The target is a bacterial DUF1330 domain-containing protein, or possibly one domain of it.

Target sequence: MAAYFICTMTIHDPDNYKNYTALTPETVARFGGKFLTRGDAVMTVEGPEFTERLVILEFPDRETALSWYHDADYQTASAFRRASSQGRMILQEGRDNKVNPDPKI

Starting binder sequence: HHESEAERERREEFRRRLTRLLAAILINGGDEALKEFLKVAEEEAKEHGSKLAKRVIEIVKEFIAKGEPLEKFINKVVQEIVKDLAEEEALNQ

The predicted pose of the binder on its target:
Amino acid sequence: MAAYFICTMTIHDPDNYKNYTALTPETVARFGGKFLTRGDAVMTVEGPEFTERLVILEFPDRETALSWYHDADYQTASAFRRASSQGRMILQEGRDNKVNPDPKI
Amino acid sequence: HHESEAERERREEFRRRLTRLLAAILINGGDEALKEFLKVAEEEAKEHGSKLAKRVIEIVKEFIAKGEPLEKFINKVVQEIVKDLAEEEALNQ
Repeated sequence: MAAYFICTMTIHDPDNYKNYTALTPETVARFGGKFLTRGDAVMTVEGPEFTERLVILEFPDRETALSWYHDADYQTASAFRRASSQGRMILQEGRDNKVNPDPKI
Repeated sequence: HHESEAERERREEFRRRLTRLLAAILINGGDEALKEFLKVAEEEAKEHGSKLAKRVIEIVKEFIAKGEPLEKFINKVVQEIVKDLAEEEALNQ
């Protein structure tokens, strides 16, 4: 089941953040990942305006996504992200709607 | 025209060592990490004729000689690392 990293950040050092974005595509590709978005313009359809950078990555499964995140090369590159931005990275596994199609609150 | 598997693995490992040392320079800003960076690049240039190593040695020399801002040094090295990756991928198509 595909898994998705949803990453949002505010960038305070764009030049140094570009070091991160230059180094990481190779690491994503090594784990069979795909950029579904990469800081594309976001339209706020409802609620307070969303102003952060948004990146969505797709991986073959949850364990592969975690293996990428913990990859030594990715972690080294992430120093440039941490020095240049604040944000979050969350991981969500996709679902087969035939299995628990509506989890209870 | 194609690199051997061993040559490709060594080139990749060298890029990883440089990036790791560069990240240490970013975090700590210390002269020790820069000395190790230069030492590793000089060894790779001498032992294996690495084009990436030769390019980054020149960037270190400019940084020291001209007193460039650390951020500029880091950006130049990252650009060379990314360039080397793209060149290798093109070579192995």

The site is helical, spanning target residues from D15 to R30 and from D73 to A83. The binder meets it with helices 1 and 4. All structures and binding effects here are computed, not measured. Target residues are always marked as such, and all others belong to the binder.

Problem: The starting design is the first baseline. What does V78S/L85E, in helix 4, do to it?

Solution: The predicted effect is negative, and no reliable pose emerges. In the baseline, V78 rests on target N19 and L23, and L85 on target E26. Serine probably offers too little nonpolar surface, while glutamate may repel target E26.

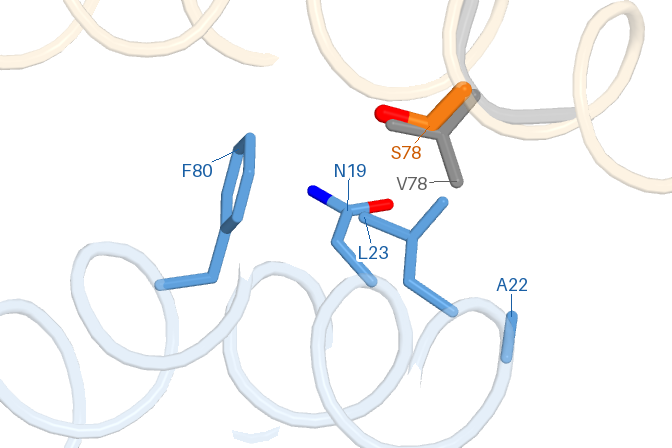
V78S overlaid on the baseline pose near target N19, L23 and F80, with the old side chain gray, the new one orange and target residues blue. Throughout, dashed lines are the polar contacts of just the one model drawn; the description keeps to bonds found in a majority of the models.

Problem: How does E71Q/L85W, in helix 4, fare?

Solution: This mutant is predicted to bind much more tightly and becomes the baseline. E71 sat near the like charges of target D13 and D15, whereas neutral Q71 lies against target D15 and hydrogen-bonds to target N16. W85 keeps leucine's contact with target E26 and adds a hydrogen bond to it. A23 and V78 also reach target F80. Relieved repulsion and the larger ring may both contribute.

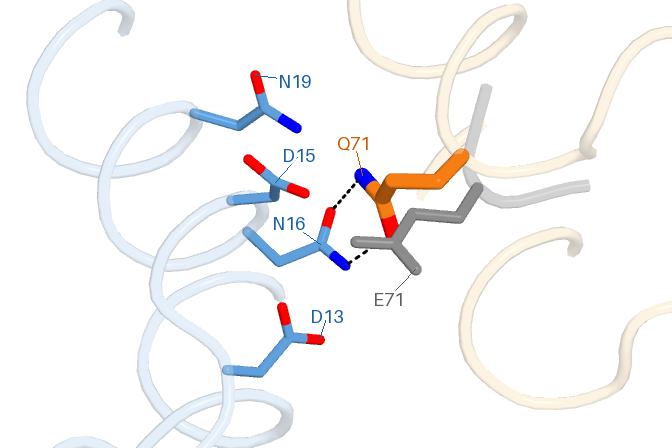
E71Q beside target D13, D15, N16 and N19.

Problem: What follows from D31K/V82A, in helices 2 and 4?

Solution: Predicted binding is essentially unchanged, so the baseline stays. Neither residue at 31 holds a lasting contact, and alanine touches target A22 as valine did. R15 gains a salt bridge to target E26, and I74 and W85 gain packing, but losses at T19, L22 and A23 may offset this.

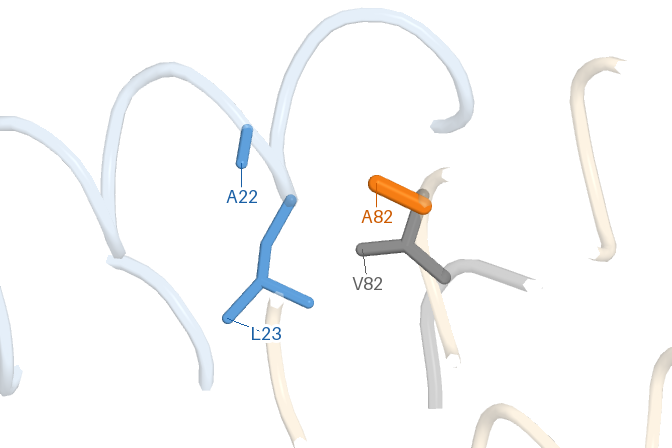
V82A next to target A22 and L23.

Problem: What is the effect of R20F/N75F, in helices 1 and 4?

Solution: The predicted effect is strongly negative, with no dependable pose. R20 only grazed target T76, but N75 hydrogen-bonded to target N19. Phenylalanine cannot make that bond, and either ring may crowd the interface.

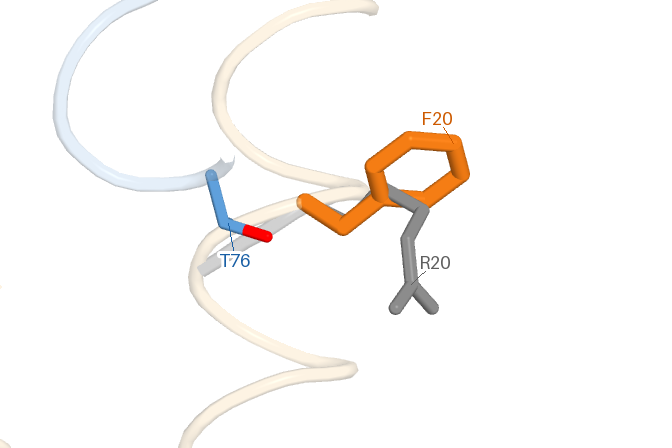
R20F overlaid on the baseline pose near target T76.

Problem: What happens when V82A is paired with a helix 1 change, as I25L/V82A?

Solution: The pair is predicted to boost binding, and both changes enter the baseline. Residue 25 has no stable target contact before or after, and A82 still meets target A22. R15 again bridges to target E26, I74 reaches target F80 and W85 reaches target P25. T19, A23 and L26 each give up some contact, but this time L22 stays on target F80. That may matter, though neither change is tested alone.

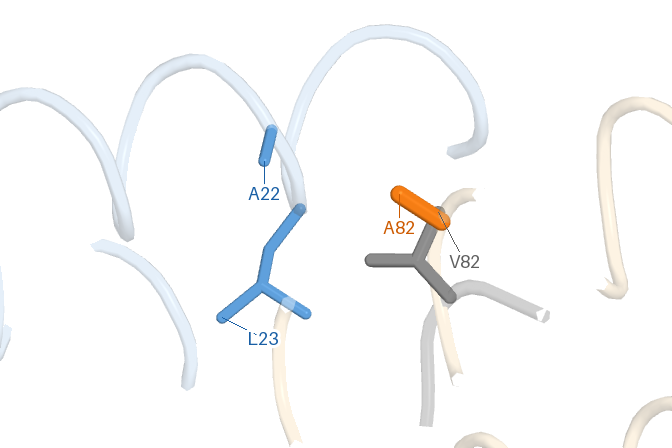
V82A with target A22 and L23.

Problem: How does N75A/W85Y, in helix 4, compare?

Solution: It is predicted to bind far more weakly. Alanine forfeits the hydrogen bond to target N19, and tyrosine keeps target E26 but misses target P25, perhaps because its ring is smaller. Q71 also leaves target D15 and N16, and L22 leaves target F80.

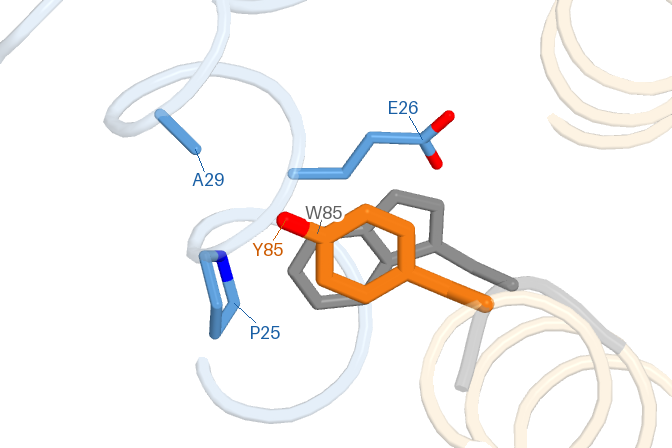
W85Y beside target P25, E26 and A29.

Problem: What about Q71L/W85Y, also in helix 4?

Solution: These changes are predicted to diminish binding sharply. Leucine touches target N16 but cannot hydrogen-bond to it, and loses target D15. Tyrosine again misses target P25, and L22 comes off target F80. A new salt bridge from E12 to target R30 evidently does not compensate.

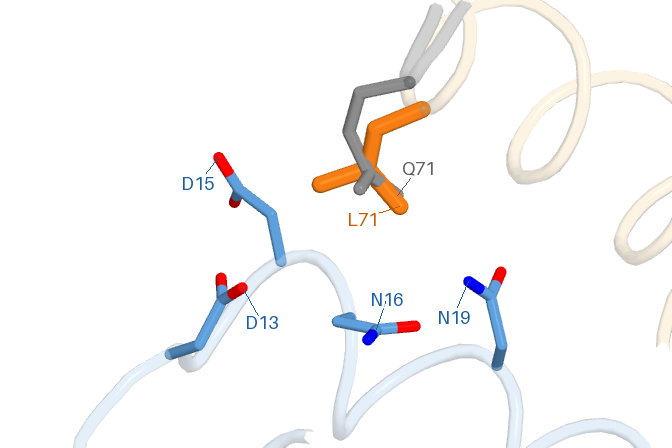
Q71L near target D13, D15, N16 and N19.

Problem: What does R20L/L26P do in helix 1?

Solution: The predicted effect is large and negative, and the pose becomes uncertain. R20 lay against target T76, and L26 against target A79 and F80. Proline lacks a backbone amide hydrogen and may distort the helix, although losing the arginine could also matter.

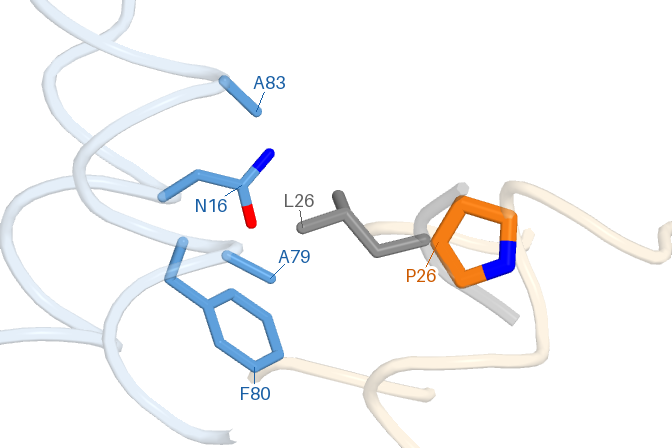
L26P overlaid on the baseline pose near target A79, F80 and A83.

Problem: How does R16Q/I74V, in helices 1 and 4, fare?

Solution: Much weaker binding is predicted, without a trustworthy pose. Neutral glutamine cannot replace the salt bridge from R16 to target D73, and the shorter valine may fall short of target F80, which I74 touched.

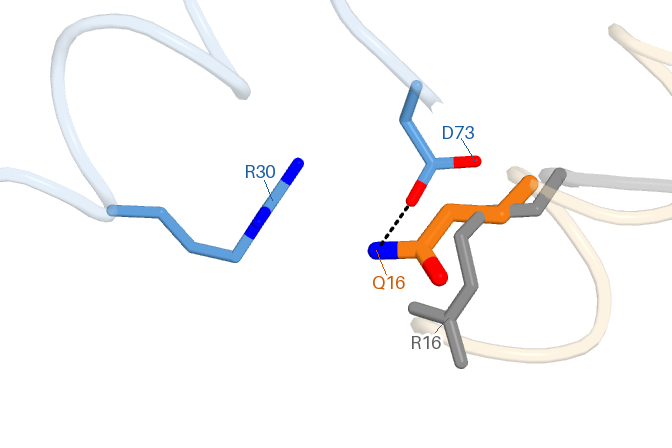
R16Q with target R30 and D73.

Problem: What results from V78I/W85R, in helix 4?

Solution: This mutant is predicted to bind far more weakly. I78 keeps target N19 and L23 and, along with A23, gains target F80, but L22 loses that ring. R85 touches target E26 without forming a salt bridge and misses target P25. R15's bridge to target E26 and R20's contact with target T76 also disappear. An opposite charge at 85 seems a poor substitute for tryptophan's broad face.

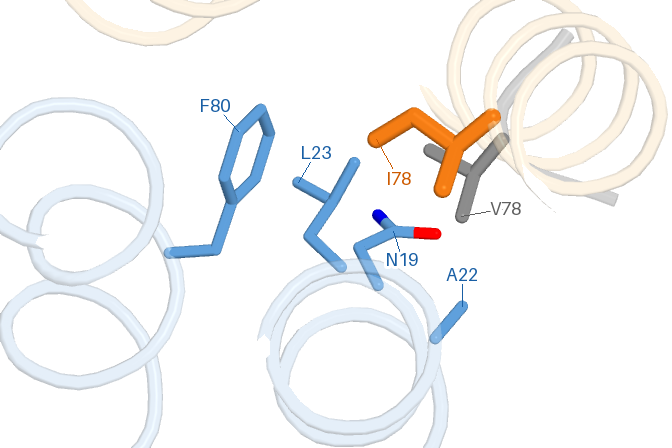
V78I among target N19, A22, L23 and F80.

Problem: What is the effect of E12A/E43K, in helices 1 and 2?

Solution: The predicted effect is positive, and this mutant becomes the baseline. Residue 12 only brushes target E26 in either form, and residue 43 has no persistent contact. W85 now extends to target A29. Making the binder less negative may suit a site with several acidic residues, but the contacts do little to explain the gain.

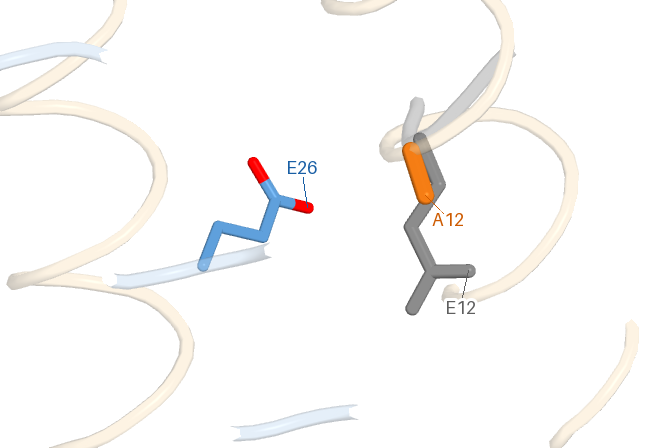
E12A near target E26.

Problem: How does I81F/A82F, in helix 4, compare?

Solution: The pair is predicted to diminish binding greatly. I81 rested on target L23, whereas F81 finds no lasting partner. F82 covers target A22 and L23, and I27 gains target A79, but Q71 loses target D15. The bulky rings may shift how the helix sits.

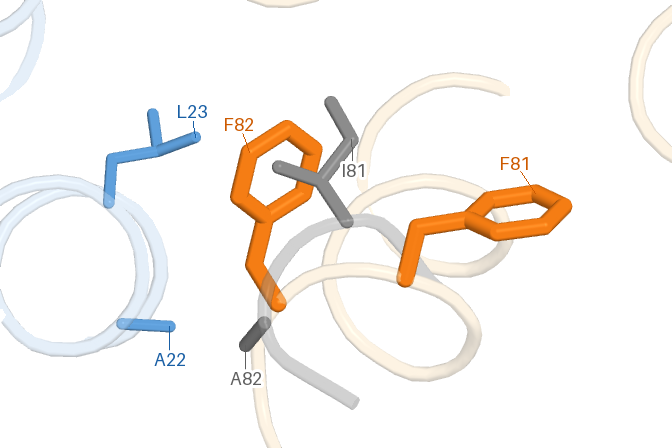
I81F/A82F beside target A22 and L23.

Problem: What follows from L26I/N75H, in helices 1 and 4?

Solution: The predicted effect is strongly negative. I26 still touches target F80, and H75 still hydrogen-bonds to target N19. However, L22 loses target F80, and Q71 loses target D15 and N16. The new shapes may preserve their own contacts at the expense of others.

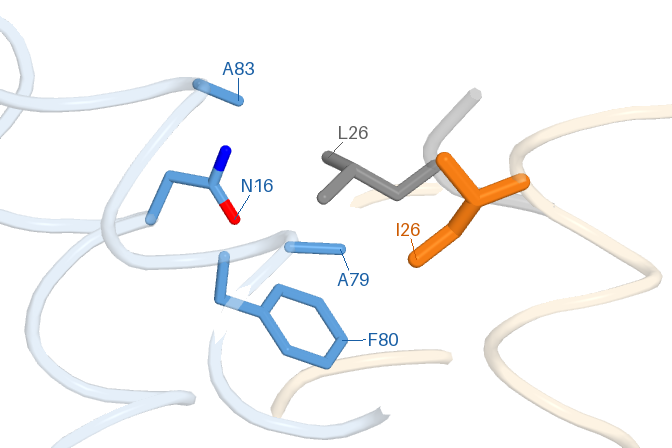
L26I near target A79, F80 and A83.

Problem: What does E9A/V78I, in helices 1 and 4, do?

Solution: It is predicted to bind more weakly. Residue 9 has no steady partner either way. I78 again adds target F80 while L22 loses it, and I81 leaves target L23. R16 moves away from the like charge of target R30, yet isoleucine's extra carbon may crowd out useful packing.

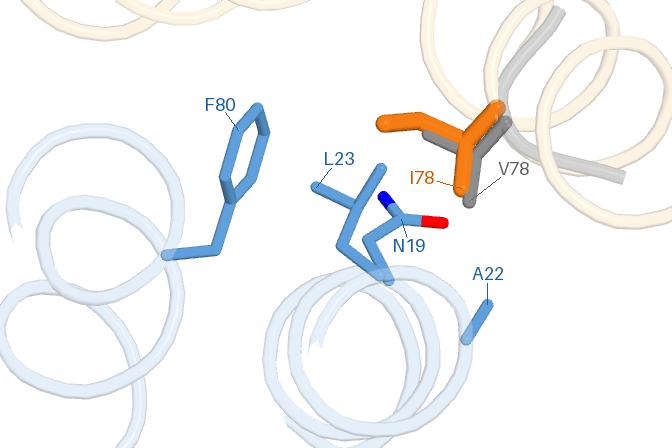
V78I with target N19, A22, L23 and F80.

Problem: How does R15D/R16Y, in helix 1, fare?

Solution: Predicted binding falls steeply, and no reliable pose remains. The arginines formed salt bridges, R15 with target E26 and R16 with target D73. Neither replacement can do so, and aspartate may repel target E26.

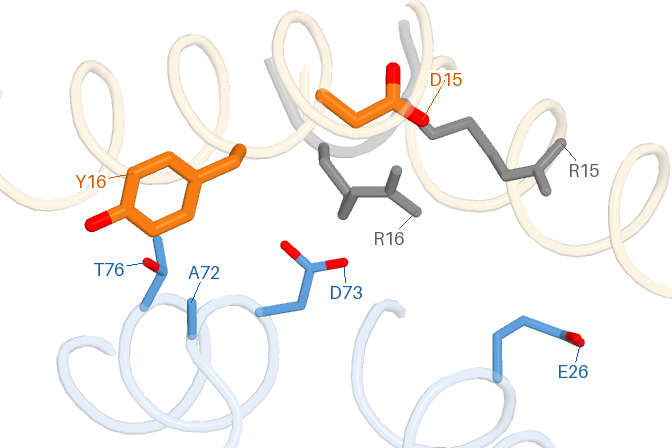
R15D/R16Y near target E26, D73 and T76.

Problem: What results from N75Q/V78I, in helix 4?

Solution: These changes are predicted to diminish binding markedly. Q75 only skims target D15 and N19, losing asparagine's hydrogen bond, perhaps because it is too long. I78 once more gains target F80 as L22 loses it, and Q71 separates from target D15 and N16.

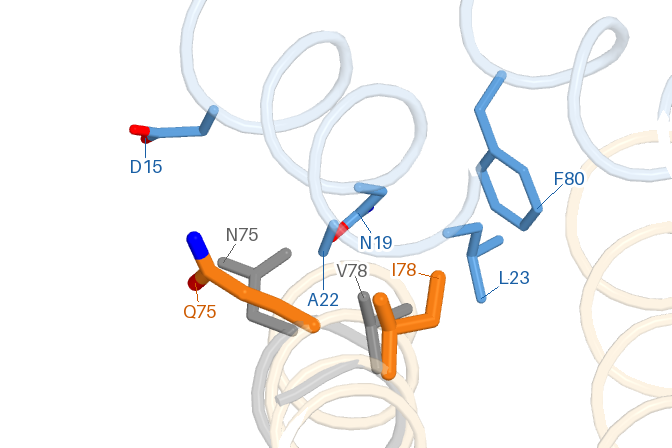
N75Q/V78I among target D15, N19, L23 and F80.

Problem: What is the effect of R16E/Q79L, in helices 1 and 4?

Solution: The mutant is predicted to bind much more weakly. E16 still touches target D73, but like charges now meet where there was a salt bridge, which is the likely cause. Q79 only grazed target A22, and L79 makes no stable contact.

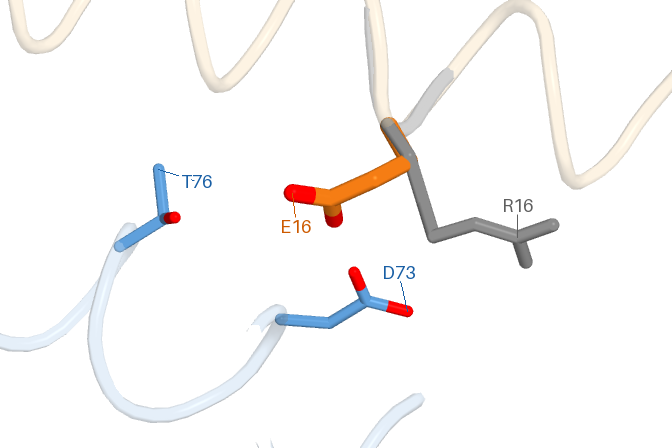
R16E beside target D73 and T76.

The best design overall carries E12A/I25L/E43K/E71Q/V82A/L85W. It is predicted to bind far more tightly than the start, and its modelled interface is confident.

Final binder sequence: HHESEAERERRAEFRRRLTRLLAALLINGGDEALKEFLKVAEKEAKEHGSKLAKRVIEIVKEFIAKGEPLQKFINKVVQEIAKDWAEEEALNQ

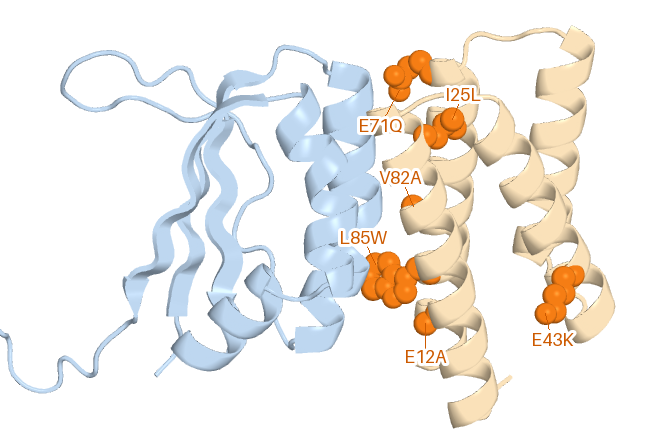
The final complex, with the target pale blue, the binder pale orange and side chains that differ from the start as orange spheres.

Because the changes come in pairs, preferences at single positions are inferences. The predictions favor a nonpolar core, with L22, L26 and I74 on target F80, T19, V78 and I81 on target L23, and a small residue at 82 facing target A22. Tryptophan suits position 85, where it spans target P25, E26 and A29.

Around that core, they favor arginines at 15 and 16 for target E26 and D73, with R20 resting on target T76. Neutral amides suit the remaining polar contacts, Q71 for target D15 and N16, and N75 for target N19.

The predictions argue against acidic side chains facing the target's acidic residues, proline at 26, extra bulk at 78, 81 or 82, and replacing R16, N75 or W85. Even a conservative change that adds a contact deserves caution if L22 or Q71 loses its hold on the target.